Our target is a putative Se/S carrier protein-like domain-containing protein from Desulfuribacillus, and the stretch shown here may be just one domain of it. MNRNYNRLLTFDSTHQALQLETILDTMDIDFDIRPIPPALYAGCGLAIEFKSEDIDTVKQAITEHQVVSKSFYKKVDKQYIEL

The site is a mixed surface. One helix offers T14, L18, E21, T22 and D25. Strands bring D32, I33, R34, P35 and L46, and loops add M1, R3, I29, F31, I36, P38 and G45. So there are greasy patches, a few acids, and a couple of arginines. Keep that mixture in mind whenever a side chain changes.

The binder is a nanobody, a single antibody domain that usually reaches its target through three loops, CDR1, CDR2 and CDR3. I number it straight along the chain, not by an antibody scheme. QVQLVQSGGGLVQAGGSLRLSCAASVRISSFLKMGWYRQAPGKQRELVADITYKGRTNYADSGKGRFTISRDNAKNTVYLQMNRLKPEDTAVYYCHAESFRGGGEEAWGQGTQVTVSS

Folding the sequences together gives this model.
Amino acid sequence: MNRNYNRLLTFDSTHQALQLETILDTMDIDFDIRPIPPALYAGCGLAIEFKSEDIDTVKQAITEHQVVSKSFYKKVDKQYIEL
Amino acid sequence: QVQLVQSGGGLVQAGGSLRLSCAASVRISSFLKMGWYRQAPGKQRELVADITYKGRTNYADSGKGRFTISRDNAKNTVYLQMNRLKPEDTAVYYCHAESFRGGGEEAWGQGTQVTVSS
């Protein structure tokens, strides 16, 4: 199975990222947690990567569980474009 | 300074198995994830497998179904079990650890040669 994470979600704090990770672990989606990419770095932090097909599921989980997040990005040719 | 000390590896016939070990100088629960990369001559270093602090695993397609990553927190060690080895798996294998901090603090092991003969 190809793992192609082309969406990335940032957070203002590690706590927020780990909170969403815990929620997404209960769901059947393919995601990964990683340090925020250097190109987007403005401080310490984690990011969650996932596939474009799962963006609505991720957004719904954020809303349903009242998770605070910062920005969504799409990844194109190793660059990040804010959505 | 975090140290990652690798062991295992060596020469094996095609179809054989090896287990790589990577012992950390600190508690491995302090890393966001640990994993294994490999680099064959003339190629870029590529991910083989990783495992997060919570135990979630991720595998590259090249080794999926044949390789298994695991961790033992009590021994501060991460393992890569490699089964049904192919000559194409010949490479230097590197242990890797990644911190929770943004900006990418990371540690690498010294590397171990895996050679698979036909």
């Amino acid at each position: 199975m190809n793992r192609n994470y082309n969406r990335l979600l940032t957070f203002d704090s590690t706590h927020q990222a780990l909170q969403l990770e815990t929620i997404l672990d209960t769901m059947d989606i393919d995601f990964d947690i990683r340090p925020i990419p250097p190109a987007l770095y403005a401080g310490c932090g984690l990011a969650i990567e996932f596939k474009s097909e799962d963006i609505d599921t991720v957004k719904q989980a954020i809303t349903e569980h009242q998770v605070v997040s910062k920005s969504f990005y799409k990844k194109v040719d190793k660059q990040y474009i804010e959505l | 300074q975090v140290q990652l000390v690798q062991s295992g590896g060596g020469l094996v016939q095609a179809g054989g198995s090896l287990r790589l070990s990577c012992a950390a100088s600190v508690r491995i629960s302090s890393f966001l994830k640990m994993g294994w990369y490999r680099q064959a001559p003339g190629k870029q270093r590529e991910l083989v497998a990783d495992i997060t602090y919570k135990g979630r695993t991720n595998y590259a397609d090249s080794g999926k179904g044949r390789f298994t990553i695991s961790r033992d927190n009590a021994k501060n060690t991460v393992y890569l079990q490699m089964n049904r080895l192919k000559p194409e798996d010949t490479a230097v294998y590197y242990c890797h650890a990644e911190s929770f901090r943004g900006g990418g603090e990371e540690a690498w092991g010294q590397g171990t040669q895996v050679t698979v003969s036909s």

Everything I say about structure and binding is computed, not observed in an experiment. The starting design has no modelled pose we can trust, so at first we can't say what its residues touch. Each edit is made on the running best, which at the outset is that starting design.

## Round 1: L32Y

The first edit is in CDR1, where the binder's L32 becomes tyrosine. That trades a compact greasy side chain for a larger aromatic one with a hydroxyl. What L32 touches at this stage is unknown.

Set against the running best, the L32Y variant is predicted to be inferior in binding the target. The starting design stays in place. The variant has no trustworthy pose either, so no contact explains the drop. The added size and polarity may suit this position poorly, but that is only an inference.

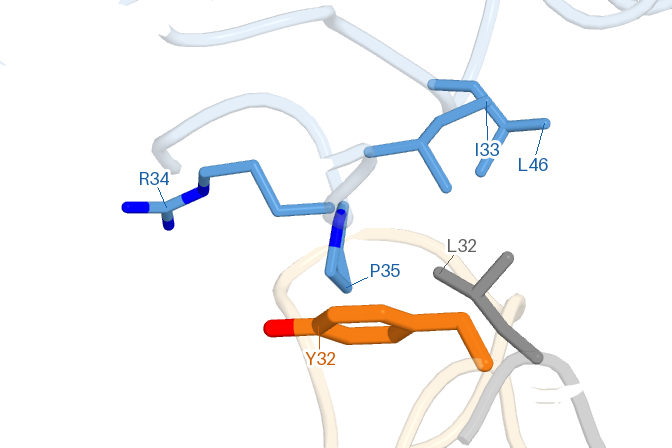
Close-up of L32Y with target residues I33, R34, P35 and L46; the old side chain is gray, the new one orange and the target blue. Throughout, dashed lines are the polar contacts of just the one model drawn; the discussion ignores those that don't recur across predictions.

## Round 2: L32R

Same position, same starting design, but now L32 becomes arginine: long, flexible and positively charged. Again, we have no reliable contacts for the leucine.

Mutation, L32R; predicted binding call, weakened relative to the running best. The starting design remains our reference. The pose is still uncertain, so the contacts can't tell us why. A plausible reading is that a charge is a poor substitute for a greasy side chain here.

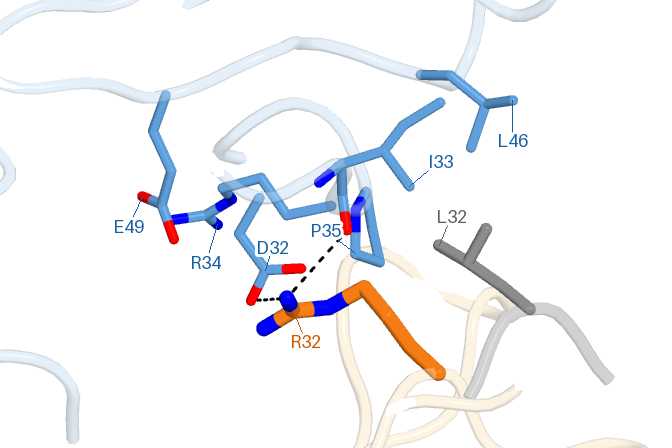
Close-up of L32R, with target residues D32, I33, R34, P35, L46 and E49 drawn.

## Round 3: K33N

One step along CDR1, the binder's K33 becomes asparagine. The side chain gets shorter and loses its positive charge, though it stays polar. The lysine's own contacts are unknown at this point.

Here's the takeaway for K33N: predicted binding deteriorates. The edit is dropped. With no dependable pose before or after, the reason stays open, though losing a positive charge could matter at a site that contains acids.

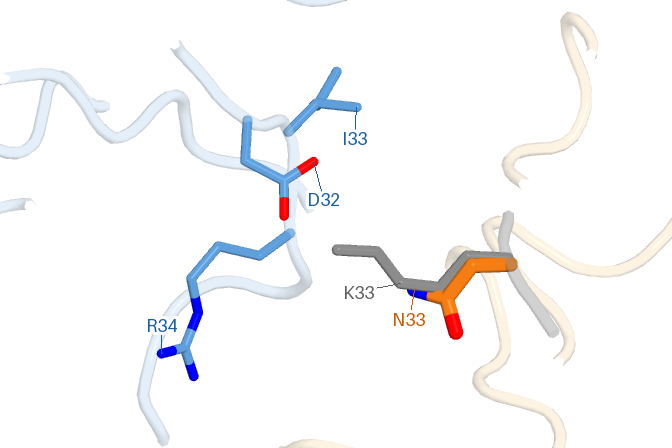
Close-up of K33N, with target residues D32, I33 and R34 drawn.

## Round 4: E98D

Now to CDR3, where the binder's E98 becomes aspartate. The negative charge is kept and the side chain loses one carbon. What the glutamate was touching, we can't say.

What happens to predicted binding with E98D is that it goes up, and the edit is carried forward. A confident pose now appears, with D98 packed against the target's P35. The shorter acid may simply fit better beside that proline. Without a reliable earlier pose, though, we can't compare the two contacts directly.

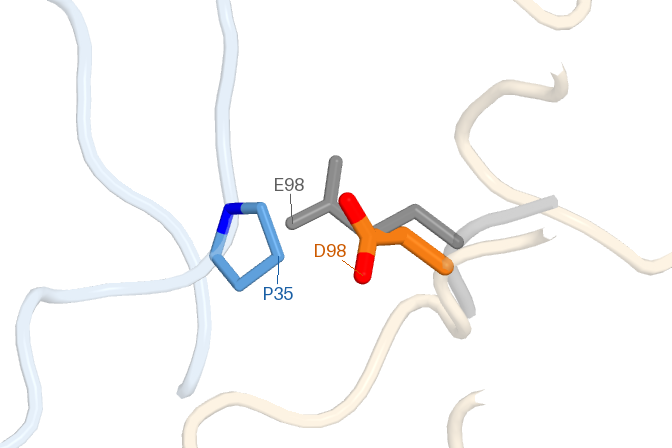
Close-up of E98D, with target residue P35 drawn.

## Round 5: K54L

With a pose to look at, we move to CDR2. The binder's K54 hydrogen-bonds to the target's T22 and forms a salt bridge with D25. The edit to leucine gives up both the charge and the polar contacts.

Given K54L, the variant is expected to surpass the running best in binding the target. It becomes the new running best. L54 now packs against the target's L18, greasy against greasy, which is the likeliest reason.

Other contacts shift too. The binder's T52 gains a hydrogen bond to E21, R56 packs against D25, and F100 packs against T14. Meanwhile K33 loses its packing on R34, and Y53 loses both its hydrogen bond and its packing with E21. The gain may therefore not belong to the leucine contact alone.

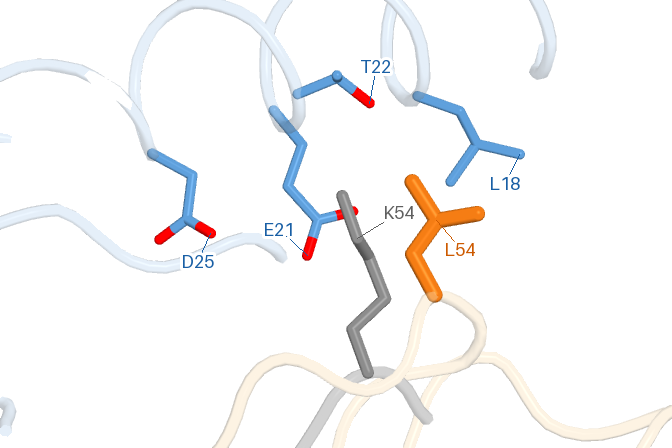
Close-up of K54L, with target residues L18, E21, T22 and D25 drawn.

## Round 6: Y59L

Near the end of CDR2 sits the binder's Y59, which makes no steady contact with the target. The edit swaps this aromatic, hydroxyl-bearing side chain for leucine.

Set against the running best, the Y59L variant is predicted to be indistinguishable in its binding to the target. The running best keeps its tyrosine. L59 makes only a slight contact with M1. A side chain that was doing little at the interface probably leaves little to lose.

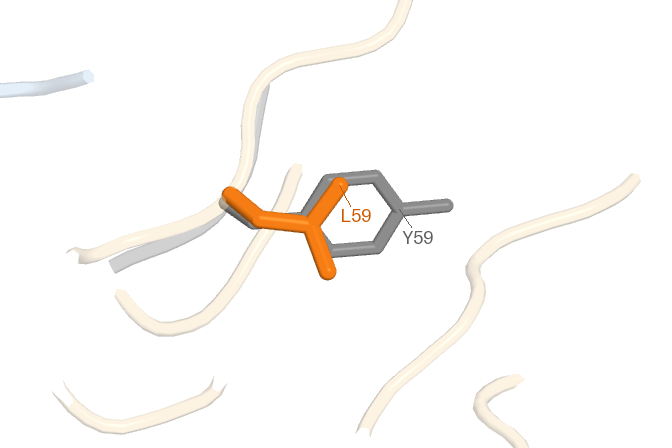
Close-up of Y59L, with no target residue close enough to be drawn.

## Round 7: L32M

Back to CDR1, this time with contacts in view. The binder's L32 packs against the target's I33, R34, P35 and L46. The edit is to methionine, which is also greasy but longer and unbranched.

Mutation, L32M; predicted binding call, greatly weakened relative to the running best. Leucine stays. The variant no longer has a confident pose, so its new contacts can't be read. Since methionine is greasy too, the shape of the side chain may matter here as well as its character.

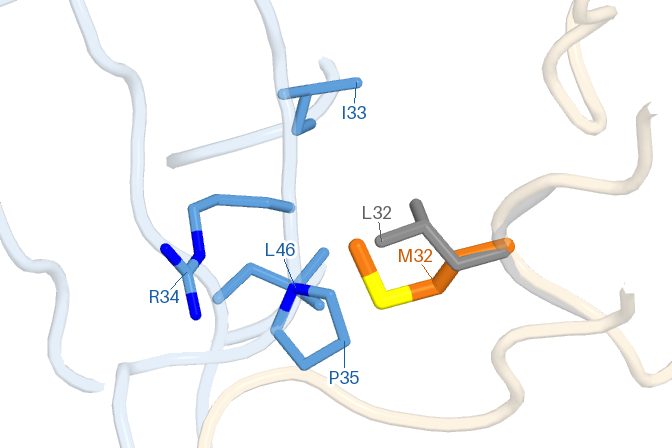
Close-up of L32M, the variant laid onto the earlier design's pose, with target residues I33, R34, P35 and L46 drawn.

## Round 8: G103D

In CDR3, the binder's G103 lies lightly against the target's I36, P38 and Y41. The edit to aspartate adds a side chain and a negative charge where there was neither.

Here's the takeaway for G103D: predicted binding deteriorates. The glycine is kept. D103 has no steady contact with the target, so even the light touches are gone. A charged group is probably a poor match for the largely nonpolar surroundings.

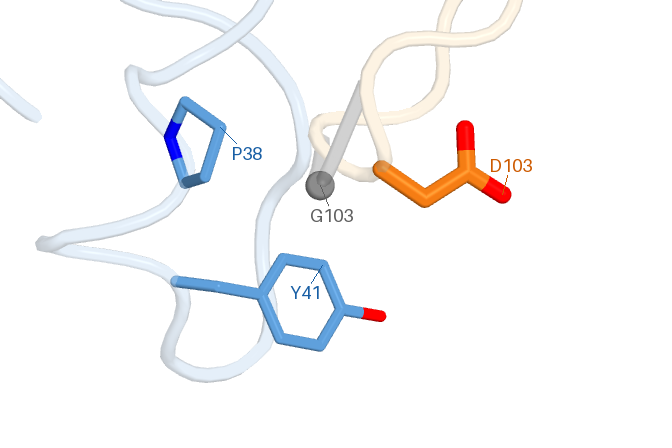
Close-up of G103D, with target residues P38 and Y41 drawn.

## Round 9: F100L

Also in CDR3, the binder's F100 packs against the target's T14 and L46. The edit to leucine keeps the side chain greasy but makes it smaller and removes the aromatic ring.

What happens to predicted binding with F100L is that it goes down, and by a wide margin. Phenylalanine stays in the running best. The confident pose disappears, so we don't see what L100 does. The likely lesson is that greasiness alone isn't enough here, and that the ring's size or flat surface contributes.

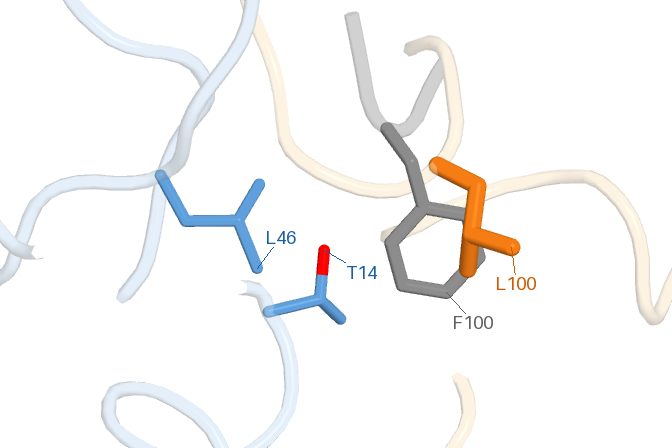
Close-up of F100L, the variant laid onto the earlier design's pose, with target residues T14 and L46 drawn.

## Round 10: T52N

In CDR2, the binder's T52 hydrogen-bonds to the target's E21. The edit is to asparagine, which can also hydrogen-bond but is larger and has no methyl group.

Given T52N, the variant is expected to fall far short of the running best in binding the target. The threonine is retained. No confident pose remains, so the fate of the E21 contact is unknown. Being polar is evidently not sufficient in this prediction; the smaller threonine may simply fit better.

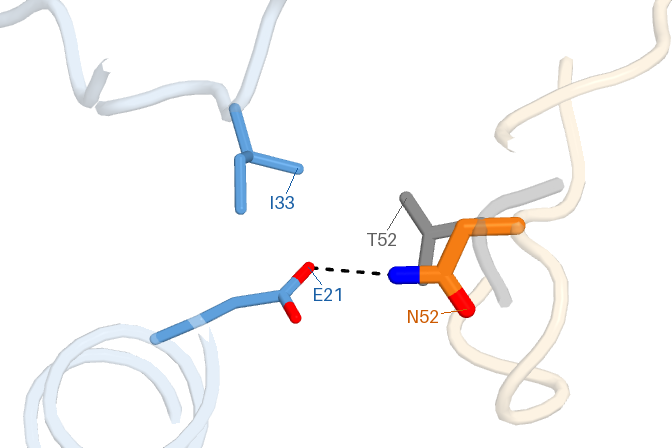
Close-up of T52N, with target residues E21 and I33 drawn.

## Round 11: Y59F

We return to the binder's Y59, still without steady contact to the target. The edit to phenylalanine keeps the ring and removes only the hydroxyl.

Set against the running best, the Y59F variant is predicted to be indistinguishable in binding the target. Nothing is carried forward. F59 has no steady target contact either, which fits the earlier leucine result: this side chain seems to matter little.

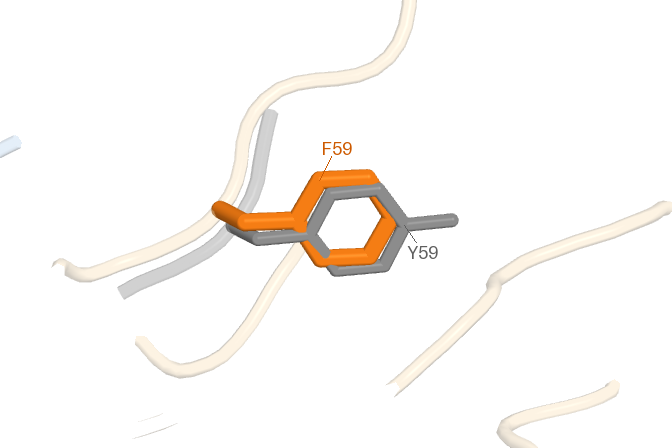
Close-up of Y59F, with no target residue close enough to be drawn.

## Round 12: G102L

In CDR3, the binder's G102 lightly touches the target's P35, I36, Y41, C44 and G45. The edit to leucine puts a bulky greasy side chain into that setting.

Mutation, G102L; predicted binding call, weakened relative to the running best. Glycine remains. Curiously, L102 does pack against I36 and Y41, so more packing here doesn't mean better predicted binding. The added bulk may cost more than those contacts return.

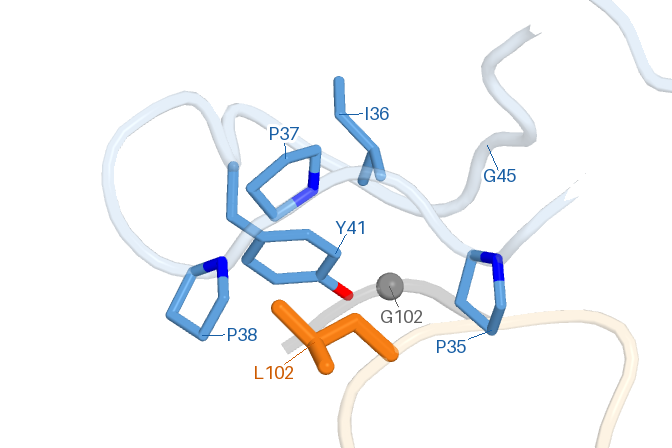
Close-up of G102L, with target residues P35, I36, P37, P38, Y41 and G45 drawn.

## Round 13: L54R

The leucine carried forward at binder position 54 packs against the target's L18. This edit replaces it with arginine, bringing a positive charge back to CDR2.

Here's the takeaway for L54R: predicted binding deteriorates, and L54 stays. R54 forms a salt bridge with D25, and Y53 regains a hydrogen bond to E21. Against that, T52 loses its hydrogen bond to E21, R56 its packing on D25, and F100 its packing on T14. A new salt bridge apparently doesn't make up for the lost greasy contact and these other changes.

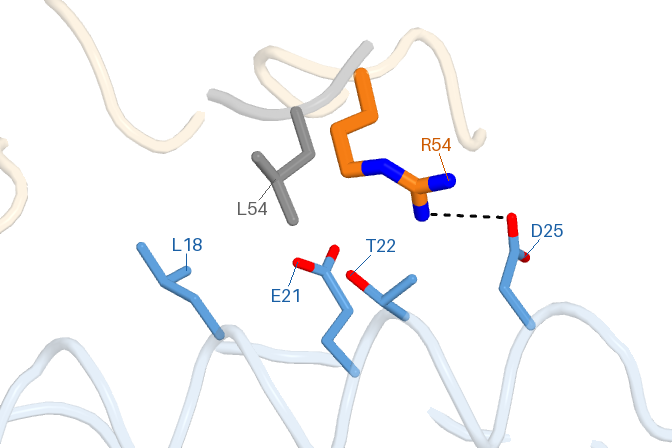
Close-up of L54R, with target residues L18, E21, T22 and D25 drawn.

## Round 14: G102S

Again the binder's G102, with its light contacts to P35, I36, Y41, C44 and G45. The edit is now to serine, small and polar.

What happens to predicted binding with G102S is that it stays put, so the glycine is kept. Yet the contacts multiply. The S102 side chain hydrogen-bonds to the backbone of I36 and Y41 and packs on I36 and A42, while its backbone hydrogen-bonds with that of G43. Elsewhere, D50 forms a salt bridge with R3, D61 hydrogen-bonds to M1's backbone, and K33 comes close to the like-charged R3. The contacts don't explain why all this brings no gain, though serine's small size may explain why it is tolerated.

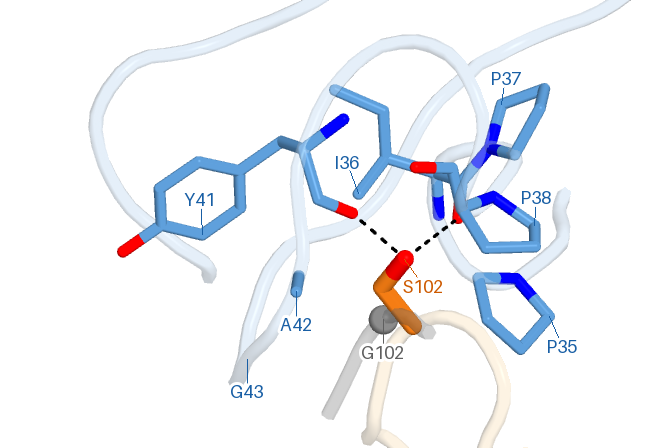
Close-up of G102S, with target residues P35, I36, P37, P38, Y41, A42 and G43 drawn.

## Round 15: R56D

In CDR2, the binder's R56 is busy. It forms a salt bridge with the target's D25, packs on D25 and F31, and hydrogen-bonds to F31's backbone. The edit to aspartate reverses its charge.

Given R56D, the variant is expected to fall far short of the running best in binding the target. Arginine stays. The confident pose is lost, and a likely reason is that a negative side chain can't form the salt bridge with D25 and would tend to repel it.

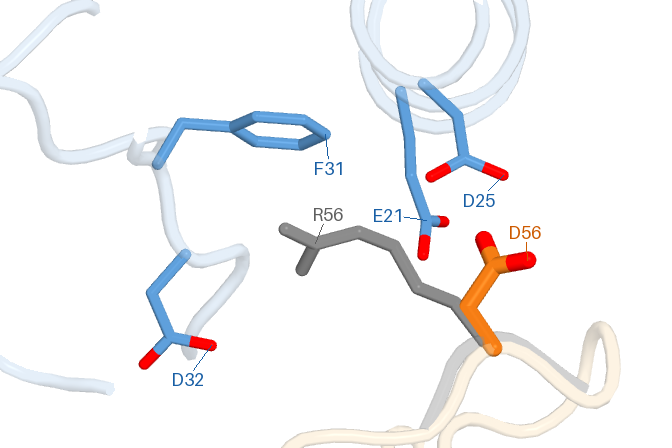
Close-up of R56D, the variant laid onto the earlier design's pose, with target residues E21, D25, F31 and D32 drawn.

## Round 16: R56S

The same arginine, with the same contacts to D25 and F31, is now edited to serine. This removes the charge without reversing it, and leaves a much shorter side chain.

Set against the running best, the R56S variant is predicted to be far inferior in binding the target. R56 is kept once more, and again no confident pose survives. Serine is neutral, so repulsion isn't needed for the loss; giving up the arginine's charge and reach is probably enough.

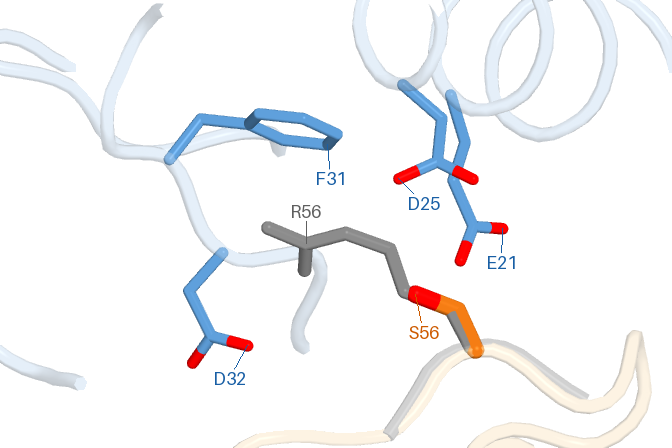
Close-up of R56S, the variant laid onto the earlier design's pose, with target residues E21, D25, F31 and D32 drawn.

## Round 17: N58S

Further along CDR2, the binder's N58 only grazes the target's M1. The edit to serine makes the side chain smaller while keeping it polar.

Mutation, N58S; predicted binding call, greatly improved relative to the running best. This edit is carried forward. S58 now packs against M1, and the backbone of neighboring Y59 hydrogen-bonds with M1's backbone. D50 also forms a salt bridge with R3, while K33 comes near that same arginine despite the like charge.

The smaller side chain may allow a closer fit around M1. The D50 salt bridge is unlikely to be the whole story, since it also appeared with G102S, without a gain.

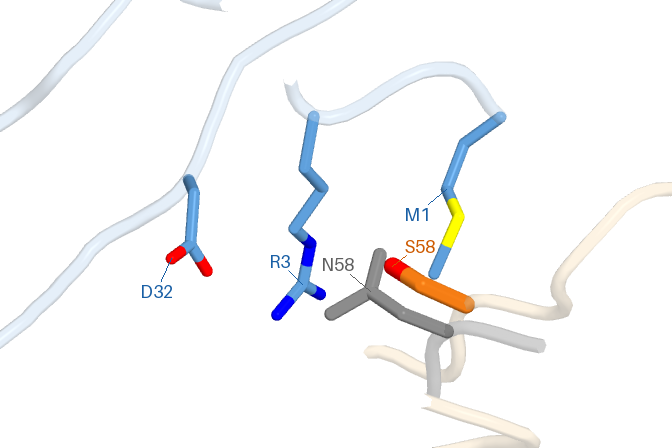
Close-up of N58S, with target residues M1, R3 and D32 drawn.

## Round 18: L32Y

The edit from the very first round returns, now on a much-changed background. The binder's L32 packs against the target's I33, R34, P35 and L46, and tyrosine takes its place.

Here's the takeaway for L32Y: predicted binding deteriorates badly. The running best keeps its leucine. The confident pose is lost, and tyrosine's larger, more polar side chain is probably a poor match for this mostly greasy pocket.

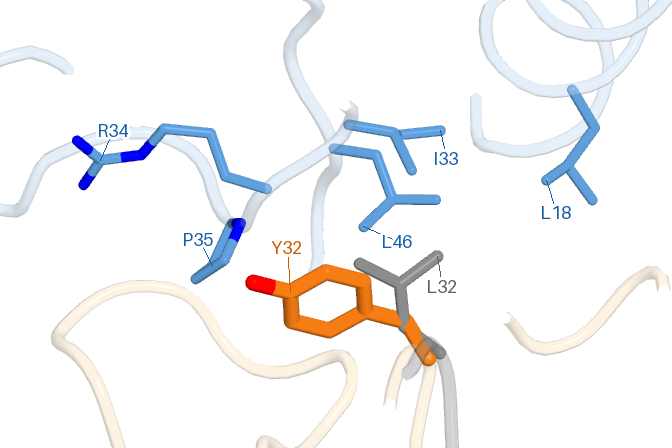
Close-up of L32Y on the later background, with target residues L18, I33, R34, P35 and L46 drawn.

## What this target wants

The overall best is the design carrying E98D, K54L and N58S, predicted to bind far better than the starting design. QVQLVQSGGGLVQAGGSLRLSCAASVRISSFLKMGWYRQAPGKQRELVADITYLGRTSYADSGKGRFTISRDNAKNTVYLQMNRLKPEDTAVYYCHADSFRGGGEEAWGQGTQVTVSS

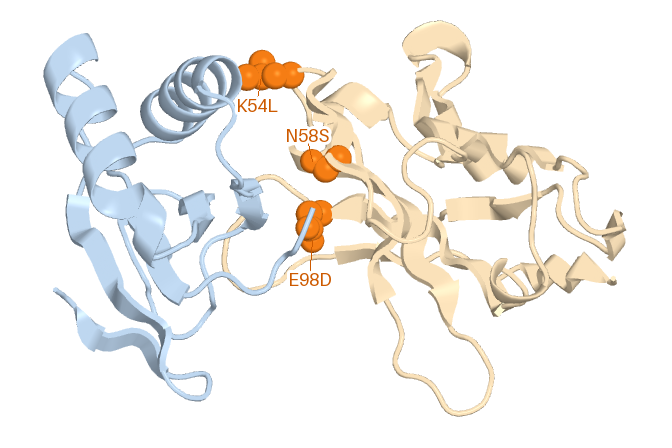
The whole final complex, target pale blue and binder pale orange, with the side chains that differ from the start as orange spheres.

So what do the predictions favor? First, greasy side chains of the right shape. L32 sits against I33, R34, P35 and L46, and tyrosine, arginine and methionine all do worse there. F100 packs on T14 and L46, where leucine falls far short. At position 54, leucine against L18 is favored over both lysine and arginine, even though each of those can pair with D25.

Second, a positive charge at position 56. R56 reaches D25 and F31, and neither aspartate nor serine replaces it. K33 now forms a salt bridge with D32, and its one tested replacement, asparagine, did worse, though that was before any pose could be trusted.

Third, small polar or acidic groups in particular places. T52 hydrogen-bonds to E21, and asparagine is a poor stand-in. S58 is strongly favored over asparagine beside M1, although several contacts changed with it. D98 is favored over glutamate near P35, for reasons less clear.

Finally, what to avoid. Keep bulk away from position 102, where leucine hurts but serine is neutral, and keep a negative charge away from 103. The side chain at 59 looked free to vary when tested, but that was before its backbone bonded to M1. And don't simply count contacts: at this site, the predictions reward the right fit more than the longest list.